# A minibinder for a BadF/BadG/BcrA/BcrD-type ATPase domain

The starting design is a 78-residue minibinder with three helices and an acidic loop. Its target is a BadF/BadG/BcrA/BcrD-type ATPase domain-containing protein from the Terrabacteria group.

Target sequence: MSRTGEAGPARASRPPAPVPPDATDVVLAVDGGGSKTDVVAIALDGTIVGHARGPGSNPQTRGWDLAGPILDDVRARVVGELGDRRIRTTHVYLAGLDLHDELVAATAALAHWAEDGGEPHVLDNDLFALLRAGTLSPDAAAVVCGTGINALAVRADGTTARFPAIGDVSGDWGGGAWLGNRALWHAARADDGRGPATALVDAVPAAVGLRSVREVTEAIHFGRLDQRVFNRLCPVLFDVAGAGDVVARSVVARQAEEIVLLAAVALERLGLGGSAAEPVPVVLGGGVLAARHPLLVDGVVGGLAARVPGAVPTWVTDPPVLGAGLAALESVGADDAALERYREAVRSRAFASTTTLIR

Starting binder: MTVKAIFAILFSLFLDVFDPDVDYDDDFDLDDFFEDLEEALEEVEKLSPEEREELFRLMEKHYKEWLERKRRRRRRRR

A model of the two together, with the target as the first chain:
């Protein structure tokens, strides 16, 4: 059923060859992120048959020379647990599949999985897995705000709305690294008198063990601190905002505005969420949102209520592989008991223990 | 584990440490990092001499390509 701005899994996918149903069949679900790859095989009754975890498999940042072999290896560990079971469908959700040409390259890169009937029937951006971890509603939106920022919306007819989300070159604003950069930016301007006073002048250097803003900017300029330091400055921004700093609060408020805008635009493009009488879940995930700082939460909830009367904020802390597996199970007609059994299995620590046993 | 998988794991771990443009996911876990490293190193010990030579060639090729990308990116920023 669900899909991108084209027909969803129920509409645009190549249909499987007609094969009689078998109670021993499994679905295969893949969630590949920037730091971890999960592959899970799930029986149609919702029982996890196998699970493996490996390093991140984002093809945009790592290239297919790295992502392909990682995906192949993690998948092979799970397939090795299947015995005579057949793979009924495979759903693959990867970070770094933002553009059409990236989806085409990914399809080609994973085509060899067809050799055992496991070729992807769904292959798309990891945000779809986050969406399905939060809701199986056929009309819904998701916004992720973690290290980066992205959003999408889906409609029951399989139409989707999405953004390129390839950085500031495509108009992105926000995410943890961005917010940390803004913390230093405002500290630097305050330090030399171009900007308003802010506690960030003291808090930013303290967070990295340096004595002044100048020492921080020079350390970054000369490579003594790499640019990942900005992720460490994001919590500093929120702490300073929470303490009442007007400059830090303005940056947090702008992040809330961007999150609301992403959800609103995606839903408006699909004609969803315009009326409180027609509620639509807006799934909220990613580490910046998941930290639930009160200023950000209040800004997002209030902004959604004002801009998207039908929006129902839906917070998710479950691993995205939950969503990948739920989508795969639903696509083959698994019943609510199966979906719930799988959900309980992922939420219990048995899922994480399975990962350590593979080593 | 294939030579390509060992290469991909090792080079990905290198990028996690040394490439500032490769951001961690929110769920990065240092125990997982060292488990992946330990597993990959154990697999290297199983390789034939020919396979070790292939691994080193893949590592060297991708390292040189990585350095060239960083030099071009730095020039564009300046």
């Amino acid at each position: 059923m669900s899909r991108t701005g084209e027909a969803g899994p129920a509409r645009a996918s190549r249909p499987p060859a007609p094969v009689p149903p078998d109670a021993t069949d499994v679905v295969l679900a893949v969630d590949g992120g920037g730091s971890k790859t999960d592959v899970v095989a799930i029986a149609l009754d919702g029982t996890i048959v196998g699970h493996a975890r490996g390093p991140g498999s984002n093809p945009q940042t790592r290239g297919w020379d790295l992502a392909g072999p990682i995906l192949d290896d993690v998948r092979a560990r799970v397939v090795g647990e299947l015995g005579d079971r057949r793979i009924r469908t495979t759903h693959v959700y990867l970070a770094g599949l933002d553009l059409h040409d990236e989806l085409v390259a990914a399809t080609a890169a994973l085509a060899h999985w067809a050799e055992d009937g496991g070729e992807p029937h769904v292959l798309d951006n990891d945000l779809f897995a986050l969406l399905r971890a939060g809701t199986l509603s056929p009309d819904a939106a998701a916004v992720v705000c973690g290290t980066g920022i992205n959003a999408l919306a889906v409609r029951a007819d399989g139409t989707t709305a999405r953004f390129p989300a390839i950085g500031d070159v495509s108009g992105d604003w926000g995410g943890g690294a961005w917010l940390g950069n803004r913390a230093l930016w405002h500290a630097a301007r305050a330090d030399d008198g171009r900007g308003p006073a802010t506690a960030l002048v003291d808090a930013v250097p303290a967070a990295v063990g340096l004595r002044s803003v100048r020492e921080v900017t020079e350390a970054i300029h000369f490579g003594r601190l790499d640019q990942r330091v900005f992720n460490r400055l994001c919590p500093v921004l929120f702490d300073v905002a929470g303490a009442g700093d007007v400059v830090a609060r303005s940056v947090v408020a702008r992040q809330a505005e961007e999150i609301v805008l992403l959800a609103a635009v995606a839903l408006e493009r699909l004609g969803l969420g315009g009326s409180a009488a027609e509620p639509v879940p807006v799934v909220l995930g990613g580490g910046v949102l998941a930290a639930r700082h009160p200023l950000l939460v209040d800004g997002v909830v209030g902004g959604l209520a004002a801009r998207v009367p039908g929006a129902v904020p839906t917070w998710v802390t479950d691993p995205p592989v939950l969503g990948a597996g739920l989508a795969a199970l639903e696509s083959v007609g698994a019943d609510d008991a199966a979906l719930e059994r799988y959900r309980e299995a992922v939420r219990s620590r048995a899922f994480a223990s399975t990962t350590t046993l593979i080593r | 584990m294939t030579v390509k998988a060992i290469f991909a794991i090792l080079f990905s771990l290198f990028l996690d440490v040394f490439d500032p443009d490769v951001d961690y996911d929110d769920d990065f876990d240092l125990d997982d990092f060292f488990e992946d490293l330990e597993e990959a190193l154990e697999e290297v010990e199983k390789l034939s001499p020919e396979e070790r030579e292939e691994l080193f060639r893949l590592m060297e090729k991708h390292y040189k390509e990585w350095l060239e990308r960083k030099r071009r990116r730095r020039r564009r920023r300046r």

Nothing here is measured: all structures and effects on binding are model predictions.

Binder helix 1 lies along the target's Leu66, Pro69, Ile70 and Asp73 and reaches its Arg62. The acidic loop meets the target's Gly34, Ser35, Thr147 and Gly287. Helix 2 sits by the target's Lys36 and Pro55, and helix 3 touches its Asp65. Each trial swaps binder residues in the current lead, the best design so far.

## Helix 1 and the acidic loop

In trial 1, Asp16Glu + Asp26Gln weakens predicted binding. Glu16 preserves the salt bridge to the target's Arg62 and the backbone hydrogen bond to its Arg228. Asp26 hydrogen-bonds to the backbone of the target's Gly287, which Gln26 only brushes. A short carboxylate may suit that backbone better, though the swaps are not tested separately.

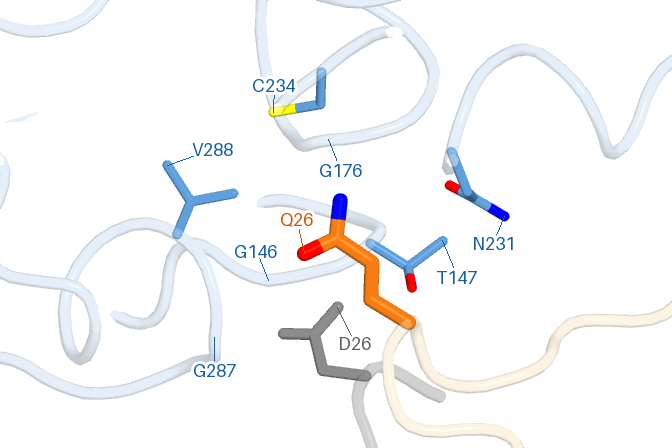
Asp26Gln near the target's Gly146, Thr147 and Gly287, with the old binder laid onto the new pose (old side chain gray, new orange, target residues blue). Only one of the repeated predictions is pictured each time, with dashes for its possible hydrogen bonds; the text counts only contacts that most of the models share.

Ala8Ile, in trial 2, makes computed binding much weaker, and the binder cannot be placed reliably. Ala8 nestles against the target's Leu66, Pro69 and Ile70, probably with too little room for a branched side chain.

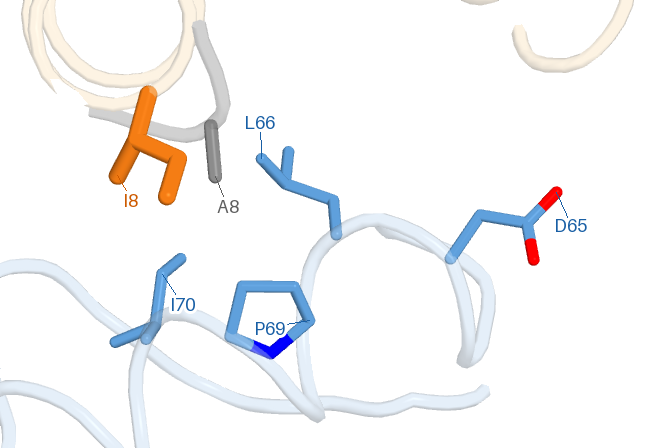
Ala8Ile beside the target's Leu66, Pro69 and Ile70.

## Across the helices

If we introduce Glu42Lys in trial 3, predicted binding holds steady. Neither side chain at this helix 2 position makes a lasting target contact, which may explain why reversing the charge matters little.

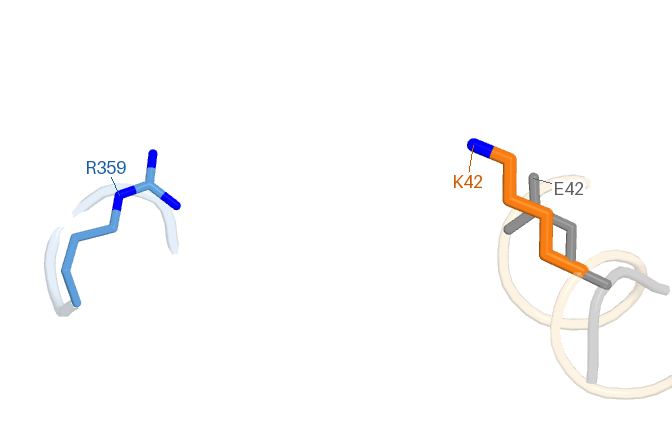
Glu42Lys with the target's Arg359.

With Phe11Ile + Glu38Asp in trial 4, the modelled binder appears to hold far less tightly, and its pose becomes uncertain. Phe11 rests on the target's Leu66, whereas Glu38 has no stable partner. Losing the aromatic ring is the likelier cause, but the pair leaves this unproven.

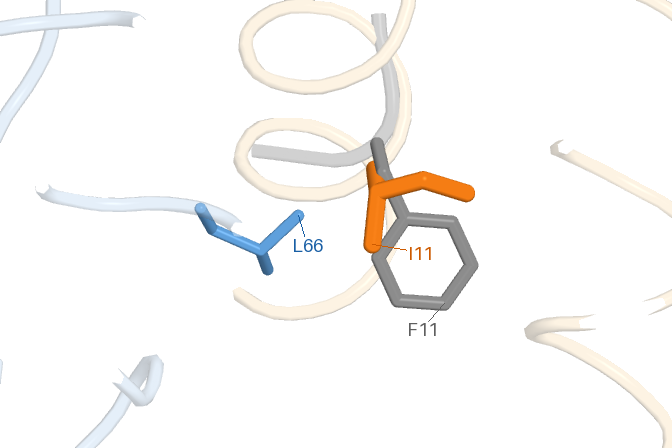
Phe11Ile next to the target's Leu66.

Trial 5, Lys61His, leaves predicted target engagement comparable to the current lead's. Lys61, in helix 3, only grazes the target's Asp65, and His61 finds no consistent partner, so little seems to be at stake.

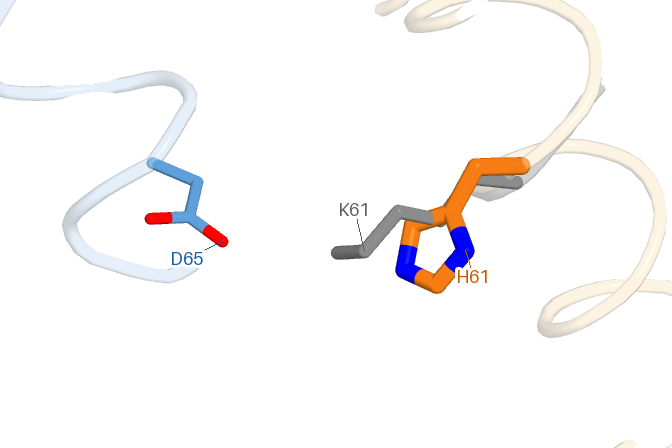
Lys61His near the target's Asp65.

## Helix 2 and the adjoining loop

In trial 6, Asp36Phe looks like a large improvement in the predictions. Asp36 touches the target's Pro55, while Phe36 spreads across its Arg53, Gly54 and Pro55. A flat ring plausibly covers this stretch of strand better than a small charged group. The binder's Asp32 also gains a salt bridge to Arg53. This design becomes the current lead.

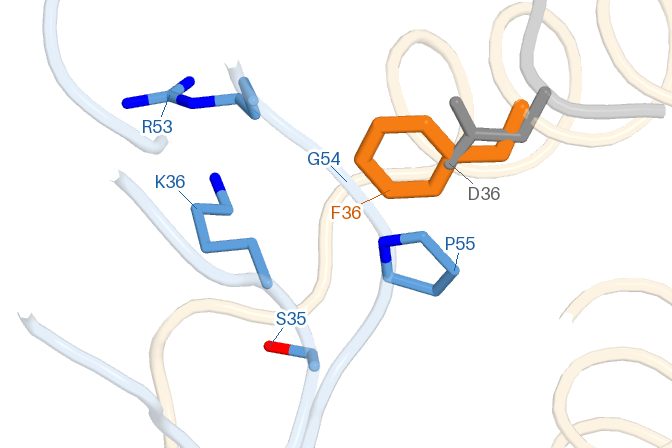
Asp36Phe against the target's Arg53, Gly54 and Pro55.

Phe28Leu + Asp32Arg, in trial 7, greatly weakens predicted binding. Phe28 lies on the target's Ser35 and hydrogen-bonds to it through the backbone; Leu28 does neither. Arg32 replaces the salt bridge with a positive charge close to the target's Lys36 and Arg53. The pose shifts, and the binder's Asp26 and Asp27 lose hydrogen bonds. Repulsion and lost packing could both contribute.

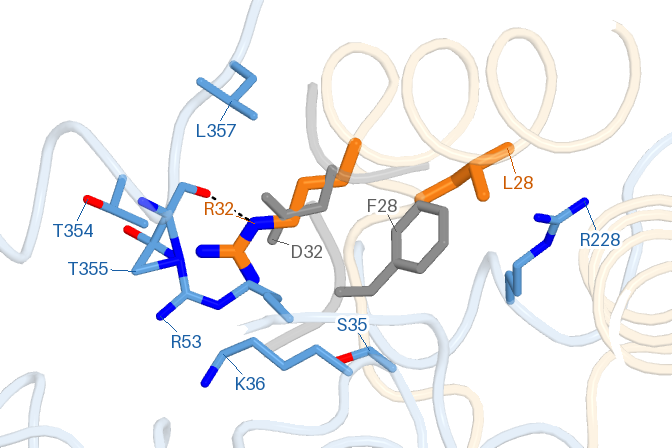
Phe28Leu + Asp32Arg near the target's Ser35, Lys36 and Arg53.

In trial 8, Asp16Glu + Tyr24Leu makes computed binding stronger, and both swaps join the current lead. Glu16 again keeps its links to the target's Arg62 and Arg228. Leu24 gives up Tyr24's backbone hydrogen bond to the target's Thr147 and only skims Arg228, so the contacts do not explain the gain. Asp16Glu also appears in trial 1, a reminder that a pair's outcome says little about either member.

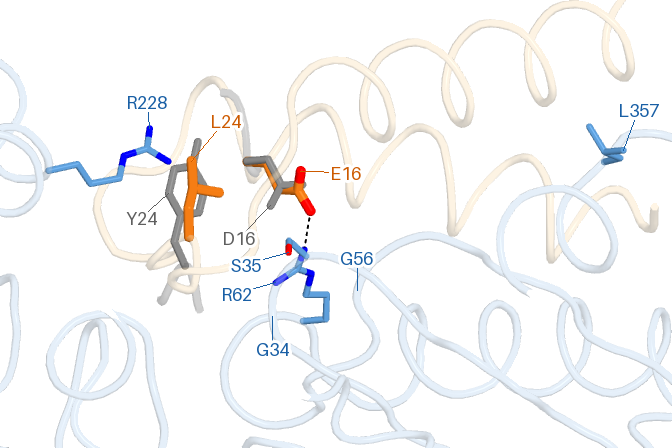
Asp16Glu + Tyr24Leu near the target's Arg62 and Arg228.

If we introduce Leu24Gln + Phe28Leu + Phe36Leu in trial 9, we see much looser predicted binding. Gln24, like Leu24, makes only glancing contact. Leu28 loses the target's Ser35, and Leu36 keeps its Gly54 and Pro55 but misses Arg53. The pose moves, and the binder's Asp25 loses its backbone partners, the target's Gly34 and Ser35. Both trials containing Phe28Leu shift the pose, suggesting that this ring steadies the loop, though neither isolates it.

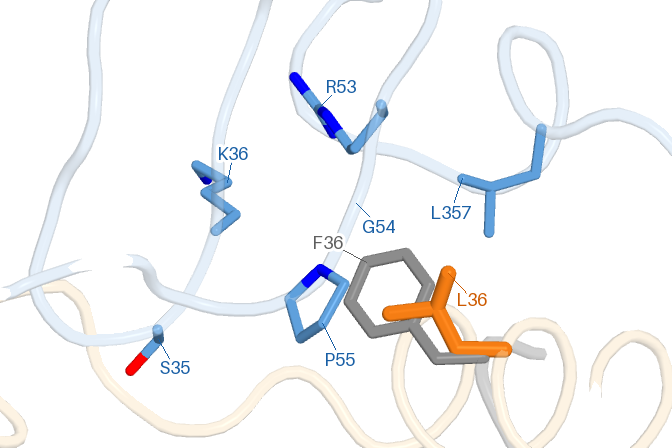
Phe36Leu beside the target's Arg53, Gly54 and Pro55.

## Helix 1 and the surface around the target's Arg62

With Ser12Asp + Glu16Lys in trial 10, the binder is predicted to bind less tightly. Asp12 turns a hydrogen bond with the target's Arg62 into a salt bridge, but Lys16 trades its own bridge for a like charge beside that arginine. The repulsion may outweigh both the new bridge and Lys16's hydrogen bond to the backbone of the target's Ser35.

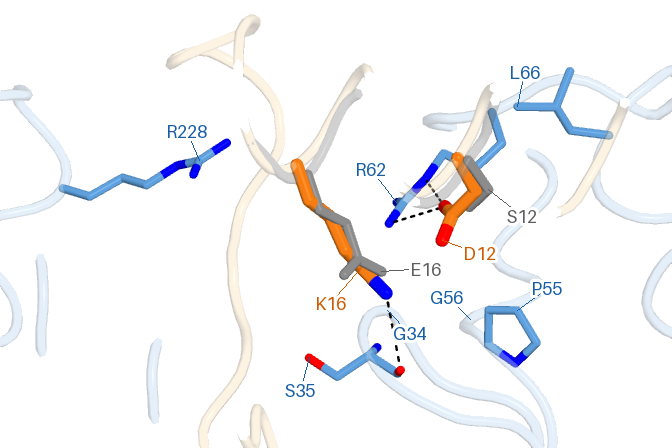
Ser12Asp + Glu16Lys around the target's Arg62.

In trial 11, Met1Leu + Ala8Glu + Leu15Phe sharply reduces predicted engagement, leaving no trustworthy pose. In the current lead, Met1 rests on the target's Asp73, and Leu15 lightly touches its Thr61 and Leu66. Glu8 would push bulk and charge into alanine's snug, nonpolar site. That fits trial 2, although the other swaps may share the blame.

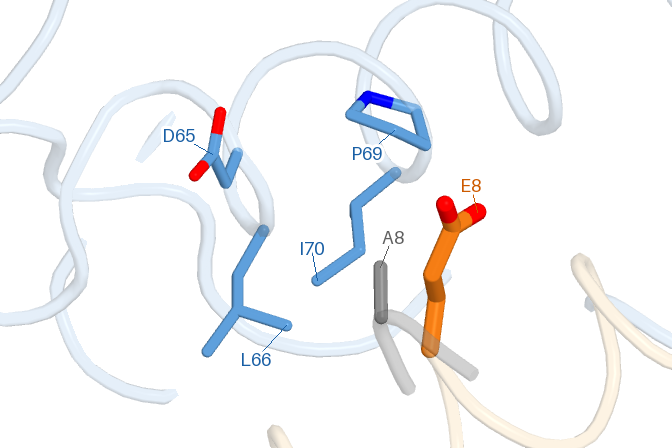
Ala8Glu among the target's Asp65, Leu66, Pro69 and Ile70.

Ile9Thr + Val22Leu + Asp23Glu, in trial 12, looks like a computed improvement, and all three are carried forward. Thr9 stays on the target's Pro55. Leu22 stays on its Thr61 but drops a backbone hydrogen bond to Arg228. The longer Glu23 reaches the target's Thr147, where Asp23 has no steady hold. Elsewhere, the binder's Asp32 regains a salt bridge to the target's Lys36, while Asp25 loses hydrogen bonds to Ser35. No single swap can be credited.

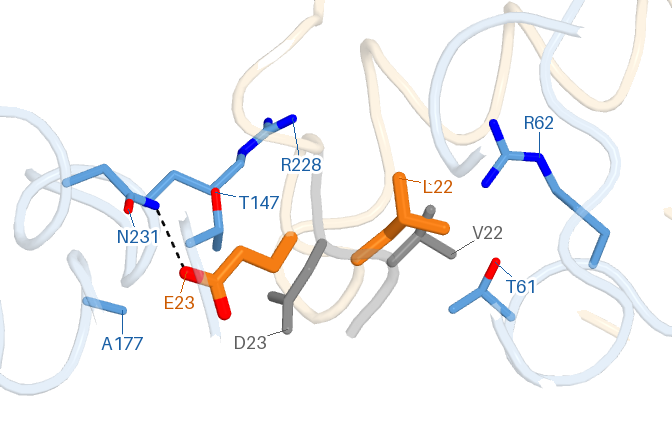
Val22Leu + Asp23Glu near the target's Thr61, Thr147 and Arg228.

## The rim of the interface

In trial 13, Leu22Phe + Glu39Arg leaves predicted binding about as it is. Phe22 extends from the target's Thr61 onto Arg62 and restores the backbone bond to Arg228. Glu39 scarcely meets the target, whereas Arg39 presses against the target's like-charged Arg77. The effects may cancel, or both may be small.

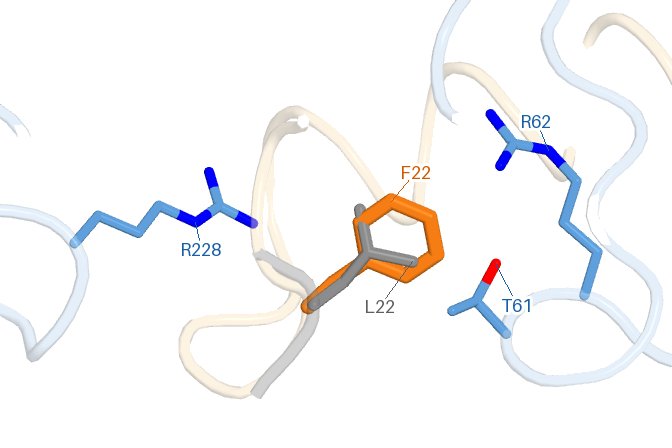
Leu22Phe beside the target's Thr61, Arg62 and Arg228.

Met1Asn + Lys46Asp, in trial 14, makes predicted binding far weaker, with no dependable pose. Asn1 removes the methionine that lies on the target's Asp73. Asp46 reverses the charge of a lysine that just brushes the target's Arg359. These modest contacts do not readily explain so large a drop.

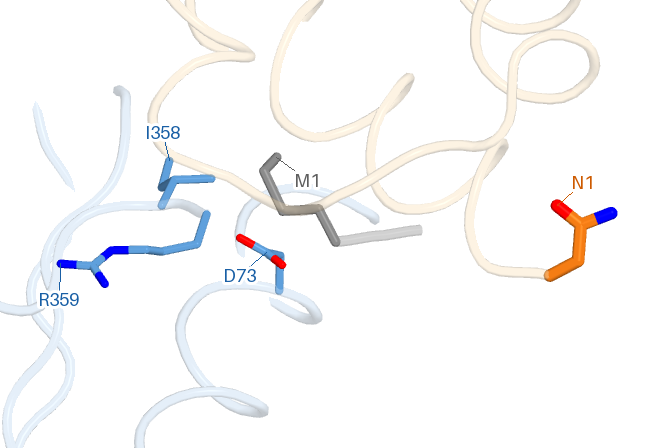
Met1Asn with the target's Asp73, Ile358 and Arg359, the variant laid onto the earlier design's pose.

## The whole interface

The best design comes from trial 12 and carries Ile9Thr + Asp16Glu + Val22Leu + Asp23Glu + Tyr24Leu + Asp36Phe. It is predicted to bind far better than the start, with a confidently modelled interface.

Final binder: MTVKAIFATLFSLFLEVFDPDLELDDDFDLDDFFEFLEEALEEVEKLSPEEREELFRLMEKHYKEWLERKRRRRRRRR

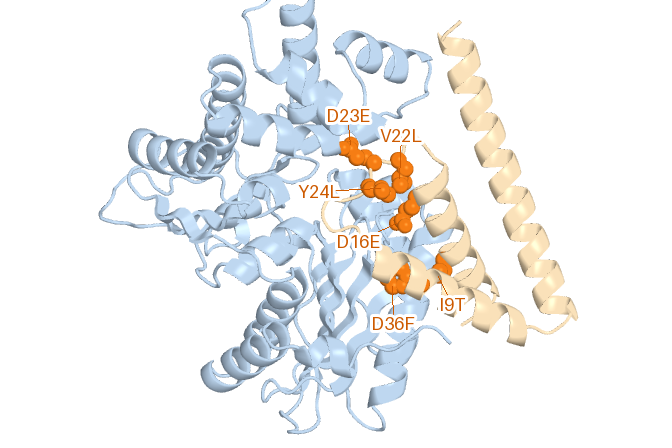
The final complex, with the target pale blue, the binder pale orange and side chains that differ from the start as orange spheres.

The predictions most clearly favor a small alanine at binder position 8, against the target's Leu66, Pro69 and Ile70, and an aromatic ring at 36, over its Arg53 to Pro55. Combined swaps suggest keeping Phe11, Phe28 and, more tentatively, Met1. They also favor Asp26 by the target's Gly287 backbone, an acid at 16 facing its Arg62, and another at 32 facing its Lys36 and Arg53. Binder positions 42 and 61 appear tolerant. The predictions argue against bulk at 8, positive charge at 16 or 32, and replacing the interface phenylalanines with smaller aliphatic side chains.